# A minibinder against a DUF1820 family protein

A phenylalanine on a target strand lay at the heart of this site, with a binder helix resting on its ring and a binder strand paired with its backbone. The target was a DUF1820 family protein from Pseudomonadota, possibly one domain of it, and the binder had 72 residues.

Target sequence: MSADDAIYRVQFKTEQHYYDLYVRHVFPADMAGFICLEGFLFHEETQVLIDPRVEKLTAEFGDVSTAFVPYHQIIRIDKVERQGESRIQNAPSSGNPKIKPFPPVL

Starting binder: SADYFNQLAAMLAKAKKAKGPNAKIKLFPYGEYPADEAEFIRRFEKALRRRGFSDKEIKDLIDSIEEERASQ

The predicted pose of the binder on its target:
Amino acid sequence: MSADDAIYRVQFKTEQHYYDLYVRHVFPADMAGFICLEGFLFHEETQVLIDPRVEKLTAEFGDVSTAFVPYHQIIRIDKVERQGESRIQNAPSSGNPKIKPFPPVL
Amino acid sequence: SADYFNQLAAMLAKAKKAKGPNAKIKLFPYGEYPADEAEFIRRFEKALRRRGFSDKEIKDLIDSIEEERASQ
Repeated sequence: MSADDAIYRVQFKTEQHYYDLYVRHVFPADMAGFICLEGFLFHEETQVLIDPRVEKLTAEFGDVSTAFVPYHQIIRIDKVERQGESRIQNAPSSGNPKIKPFPPVL
Repeated sequence: SADYFNQLAAMLAKAKKAKGPNAKIKLFPYGEYPADEAEFIRRFEKALRRRGFSDKEIKDLIDSIEEERASQ
């Protein structure tokens, strides 16, 4: 039996969104090029569920058993000591940037 | 050209089988949709249905994928 209480912070992007999520498990999928995320963590460290951004995130992932994310969308994965605040942000407009900025737009 | 979405459907079906019939699976697809998006979706839906996904599960999957694509 695993006694692993690890928490992982996973940051990835799509064409529409930037995700910053906390999960219990991160592992390779059977199909090459995908990572599996399981055990999504929301609101255990806070009591606020009225925030529209938090509501959208919990509606999207609150009942998800497994999510498959392509490797090329992963920005970084960190093993962390405690859960932080999960975030979803609109992806910035892509042009011809000289820098790879990723600031929050909202 | 059809092999990619069949592999996706098989991967999702395996995960659903491992997690149980009520498990919700979310997919962030790699790359752009093919030029014939409607044909891709029809074939993907067929592959999923053949593997036991319900109409609701298929709709939820496709809607989630489309939300992550750039608007055309």

That phenylalanine, target F68, formed a hydrophobic patch with M31 and F34, with acidic residues around the site. Each mutant was built on the working design, the best binder so far, and compared with it. All structures and binding outcomes were computed, with predicted interface scores standing in for measurement.

## The central strand and its surroundings

The first mutant was Q7R/G31S/R51Q. Binder Q7, in the first helix, lay against target M31, while G31 and R51, in the second and third helices, had no lasting target contact. The mutant was superior by the score and became the working design. R7 stayed on target M31, Q51 made no steady contact, and S31 gained a backbone hydrogen bond to target Q73. That bond may have helped, but no mutation was tested alone.

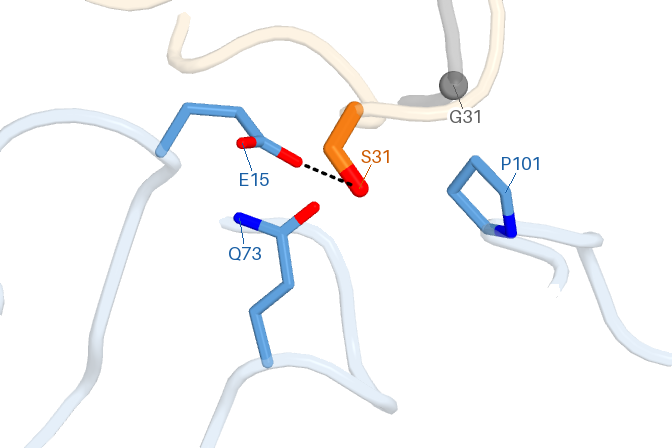
G31S near target E15, Q73 and P101, with the old residue in gray, the new in orange and the target's in blue. Dashes in these pictures mark polar contacts in a single prediction; the text follows the consensus of the predictions, so the two can differ.

L27E placed an acid on the binder strand, where leucine had rested against target F34. It was expected to reduce affinity sharply and was dropped. The complex could no longer be modelled with confidence, plausibly because a carboxylate is costly to bury beside an aromatic ring.

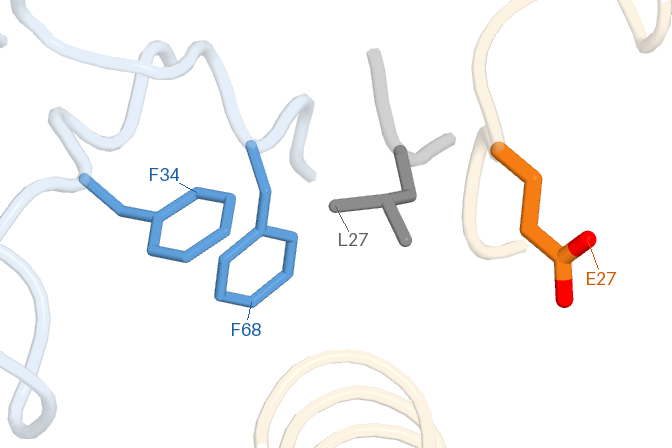
L27E with target F34 and F68.

Y30P changed the loop after the strand, where tyrosine had touched target F34, P70 and H72. Predicted affinity rose, and the mutation was kept. Proline retained only the F34 contact, and binder S31 lost its bond to target Q73. The contacts did not explain the gain, though proline may have stiffened the loop in a useful shape.

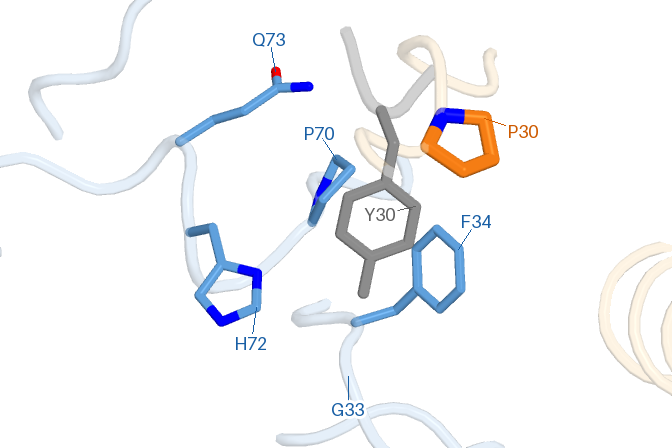
Y30P among target F34, P70, H72 and Q73.

Next came K26Y/S31T/E67P. On the binder strand, K26 lay across target F61, V64 and A67 and formed a salt bridge with E60. S31 only grazed target H72, and E67, in the fourth helix, brushed Q16 and H17. The mutant was far inferior by the score and was discarded. Y26 kept the strand pairing but lost the salt bridge, T31 met target Q73, P67 skimmed E60, and the binder shifted. Either the missing charge or a proline within a helix could have been responsible.

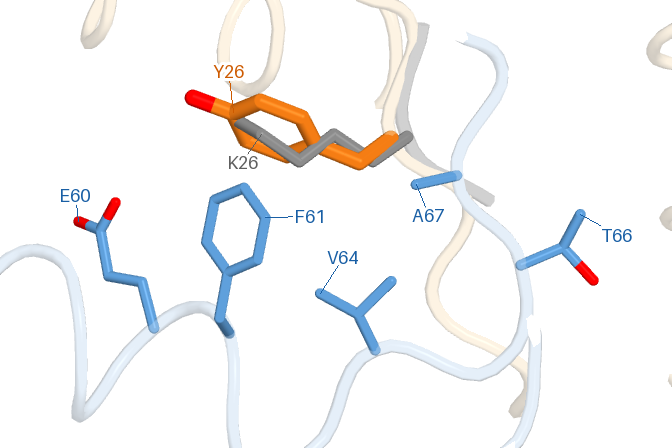
K26Y with target E60, F61, V64 and A67.

## Behind the interface and along its polar rim

P34I/F44L altered positions in the second and third helices, neither in steady contact with the target. The pair was expected to enhance affinity and was carried forward. The new residues also stayed off the target, but binder P30 reached target P70, and binder E68 traded a backbone bond with Q16 for contacts with H17. Binder A70 lost its bond to target E15. The benefit was probably indirect, perhaps through the binder's own packing.

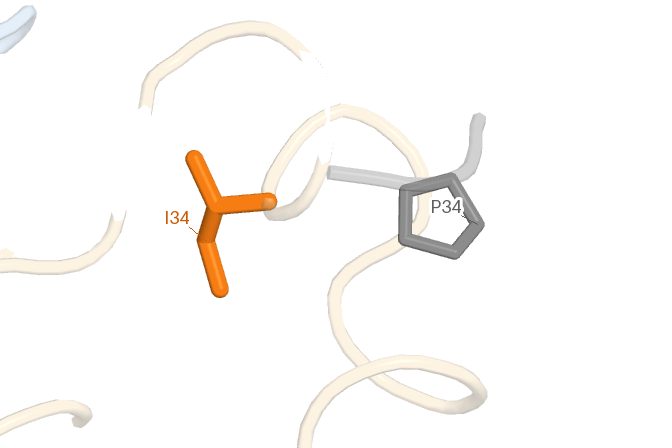
P34I, with the old binder laid onto the new pose and no target residue close enough to draw.

In K24R/E68Y/Q72S, the original K24 on the strand had touched target V64 and formed a salt bridge with D63. Binder E68 had hydrogen-bonded to target T14, H17 and Y19, and the terminal Q72 had no steady partner. This mutant proved inferior by the score and was set aside. R24 kept the salt bridge but left V64, S72 touched target Q16, and Y68 lay on T14 and Y19 without the hydrogen bonds. Losing that network was a plausible cause, since a carboxylate can accept several bonds at once.

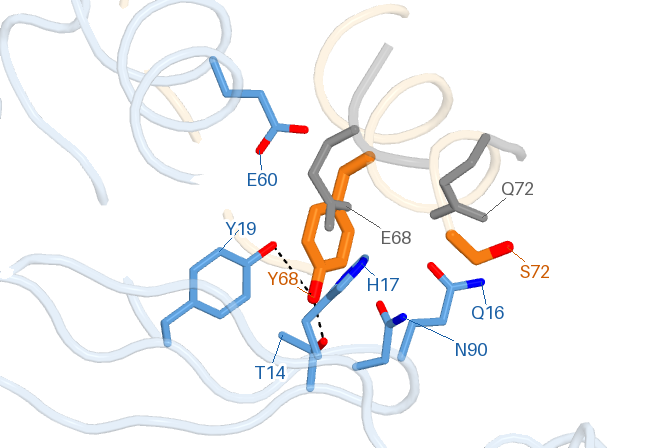
E68Y and Q72S with target T14, Q16, H17 and Y19.

K19Q removed a charge from the first helix, where lysine had paired with target E38 and touched S65. Predicted affinity was essentially unchanged, so the working design kept lysine. Glutamine hydrogen-bonded to E38 and stayed against S65, suggesting that a neutral donor was enough here.

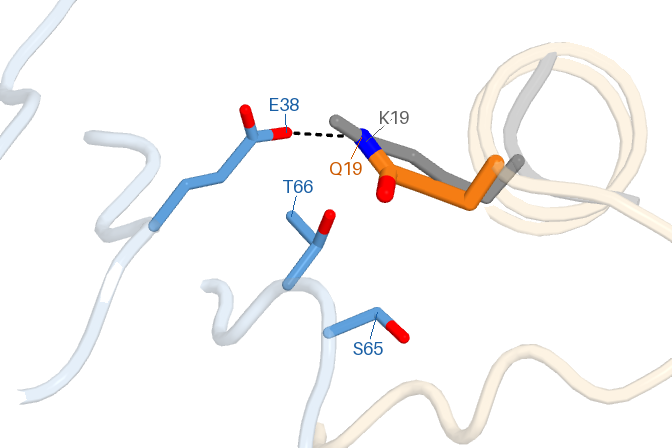
K19Q with target E38, S65 and T66.

K26R/R69D changed two salt-bridge partners: K26, paired with target E60, and R69 in the fourth helix, paired with target E15 and backbone-bonded to Q16. A large reduction in affinity was expected, and neither mutation was kept. Although still positive, R26 lost both E60 and F61, while D69 merely brushed Q16. Lysine may have fitted its site better than the broader arginine, but the charge reversal could also have explained the result.

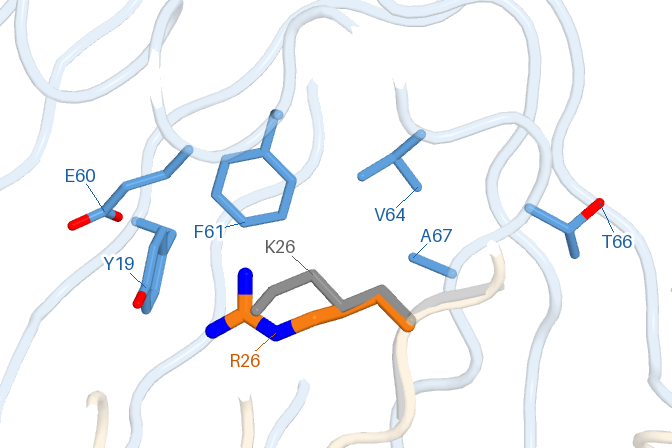
K26R with target E60, F61, V64 and A67.

## The first helix and the C-terminal end

L8I/L12N replaced two leucines in the first helix, L8 lying on target M31 and F34, and L12 on F68. By the score this mutant was greatly inferior, and it was rejected. The binder moved, N12 settled against target L41, and I8 only skimmed H43, E44 and Q83. Binder Y4, R7 and M11 all left target M31. A polar amide probably suited the aromatic patch poorly, and β-branched isoleucine may have added to the cost.

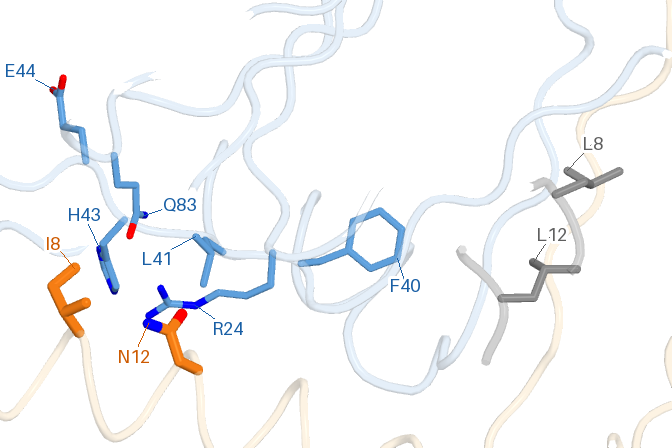
L8I and L12N near target L41, H43, E44 and Q83, with the old binder laid onto the new pose.

K14H altered a lysine in the same helix that had lain against target D30 in a salt bridge. It was expected to reduce affinity and was not retained. Histidine kept only a hydrogen bond to D30, and a few contacts rearranged elsewhere. A shorter, mostly neutral side chain was presumably a weaker partner for the aspartate.

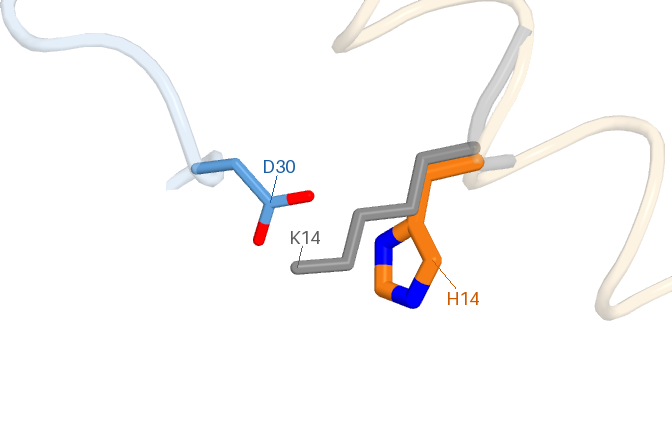
K14H with target D30.

L8I/K19D/A23V revisited L8, on target M31 and F34, and K19, on target E38 and S65, and added a loop alanine that grazed S65. Expected affinity fell steeply, leaving the working design in place. I8 held M31 but lost F34, D19 had no steady contact, and V23 still only grazed S65. Repulsion from E38 and poorer hydrophobic packing were both plausible causes.

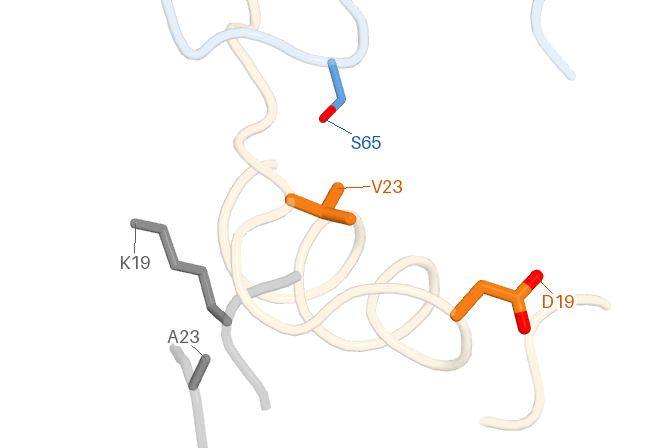
K19D and A23V near target S65, with the old binder laid onto the new pose.

Q72S was then tried alone, at a terminus with no lasting target contact. It was comparable by the score and was not adopted. Serine made only glancing contact with target N90. This suggested that K24R, E68Y or both had caused the earlier triple mutant's loss.

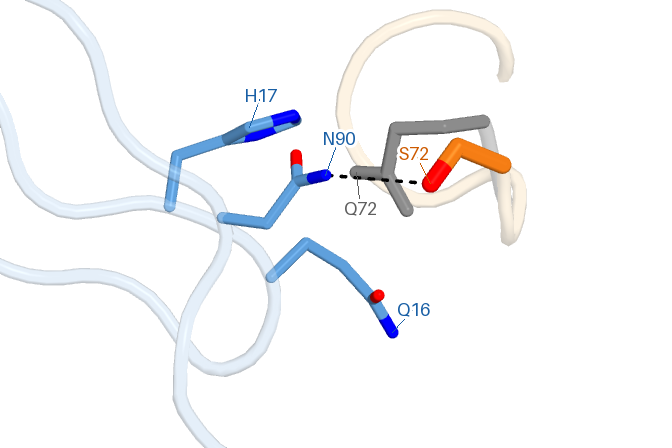
Q72S with target Q16, H17 and N90.

M11A/E68Q/R69Y changed both the first and fourth helices. Binder M11 had spanned target M31, F34 and F68, while binder E68 had bonded to T14, H17 and Y19, and R69 to E15 and Q16. The combination was expected to reduce affinity and was dropped. A11 touched only target D30, Q68 kept just the bond to Y19, and Y69 barely reached Q16. Hydrophobic cover, hydrogen bonds and a salt bridge went together, so their costs could not be separated.

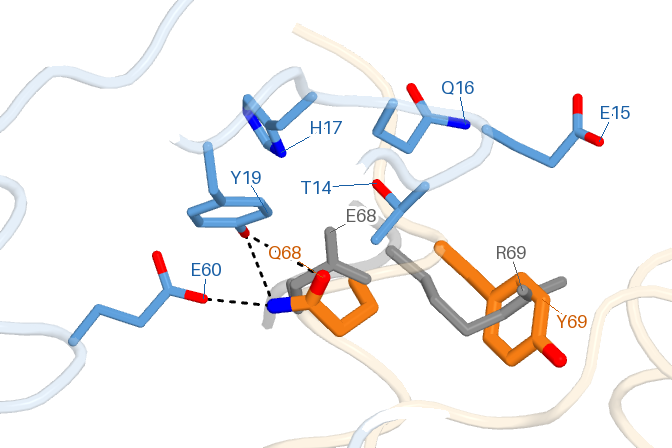
E68Q and R69Y with target T14, E15, Q16, H17 and Y19.

K19Q/R69E replaced the binder's salt-bridge partners for target E38 and E15, respectively. The mutant came out far inferior by the score and was discarded. Q19 again hydrogen-bonded to E38, whereas E69 only brushed Q16. Because K19Q alone had made little difference, R69E was the likely cause, turning an attraction to E15 into a probable repulsion.

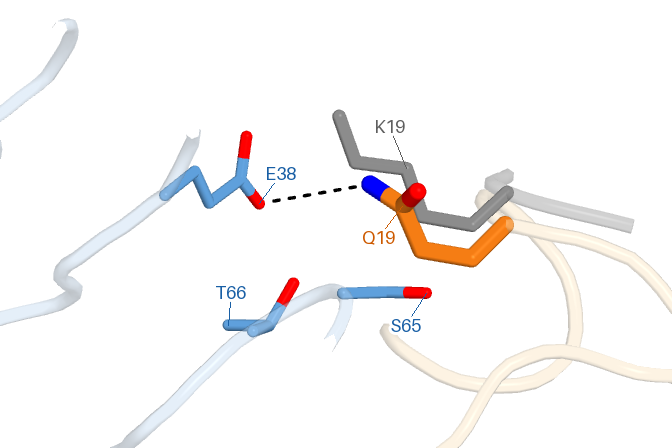
K19Q with target E38, S65 and T66.

## Side chains of the paired strand

L27S put a small polar residue in place of the leucine on target F34. Affinity was predicted to drop substantially, so leucine stayed. Serine scarcely reached target F34 and F68. Together with L27E, this suggested that the position needed nonpolar bulk, and that avoiding a charge was not enough.

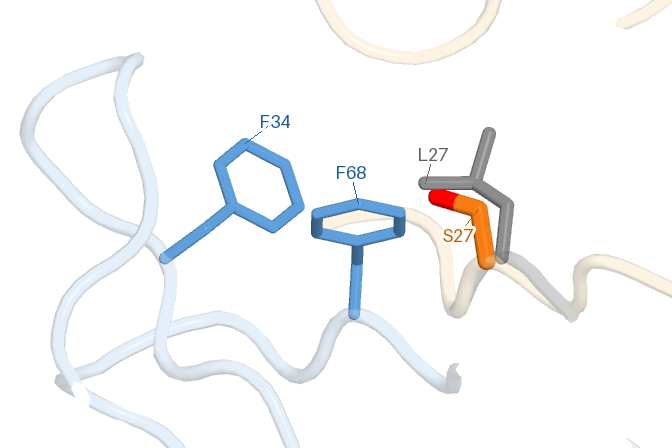
L27S with target F34 and F68.

K26E/L27V/R69K changed the residues that had engaged target E60, F34 and E15, respectively. It was markedly inferior by the score and was not kept. E26 preserved the strand pairing but brought a like charge near E60. V27 lay against F34 and F68, and K69 lost the salt bridge despite its positive charge. The two lost ion pairs offered a likely explanation, leaving valine's own effect unknown.

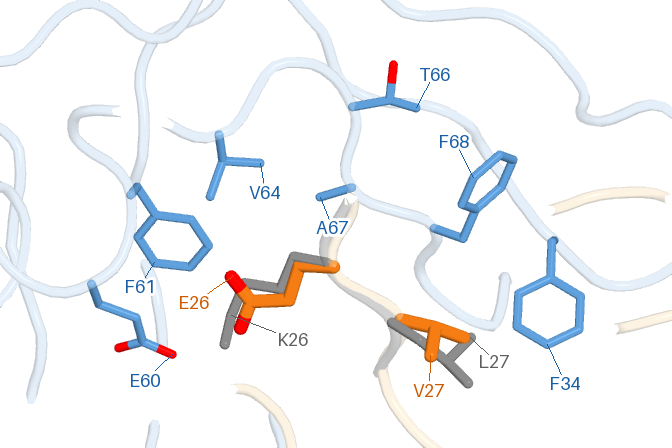
K26E and L27V with target F34, E60, F61 and F68.

## What this target wants

The best design carried Q7R/Y30P/G31S/P34I/F44L/R51Q. It was far superior to the start by the score, and its interface was predicted with confidence.

Final binder: SADYFNRLAAMLAKAKKAKGPNAKIKLFPPSEYIADEAEFIRRLEKALRRQGFSDKEIKDLIDSIEEERASQ

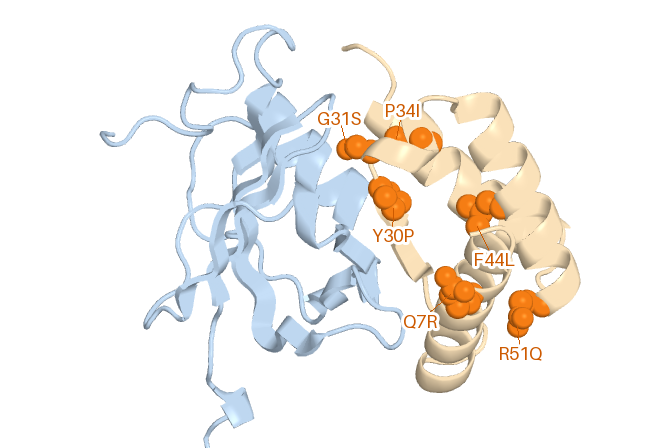
The final complex, with the target in pale blue, the binder in pale orange and side chains that differ from the start as orange spheres.

The predictions favored a binder strand paired through K24, K26 and F28 with target S65, T66 and F68. Binder L8, M11, L12 and L27 covered the target's M31, F34 and F68 patch with sizeable nonpolar side chains. Among these, only L27 was tested alone. Binder F28, never mutated, lay against target F12, Y19 and F61. Proline was preferred to tyrosine at binder position 30, and the gain from P34I/F44L suggested that positions behind the interface also mattered.

Around the rim, the predictions favored binder K14 for target D30, R69 for E15 and K26 for E60. Binder E68, bonding to target T14, H17 and Y19, also appeared worth keeping, although the evidence for it and K26 came only from combined mutations. Binder position 19 accepted lysine or glutamine, and position 72 accepted glutamine or serine.

The predictions argued against small or polar residues on the hydrophobic patch, and against acids at binder positions 19, 26 and 69, which faced target glutamates. Even swaps between lysine and arginine called for caution, since both R26 and K69 lost their modelled salt bridges.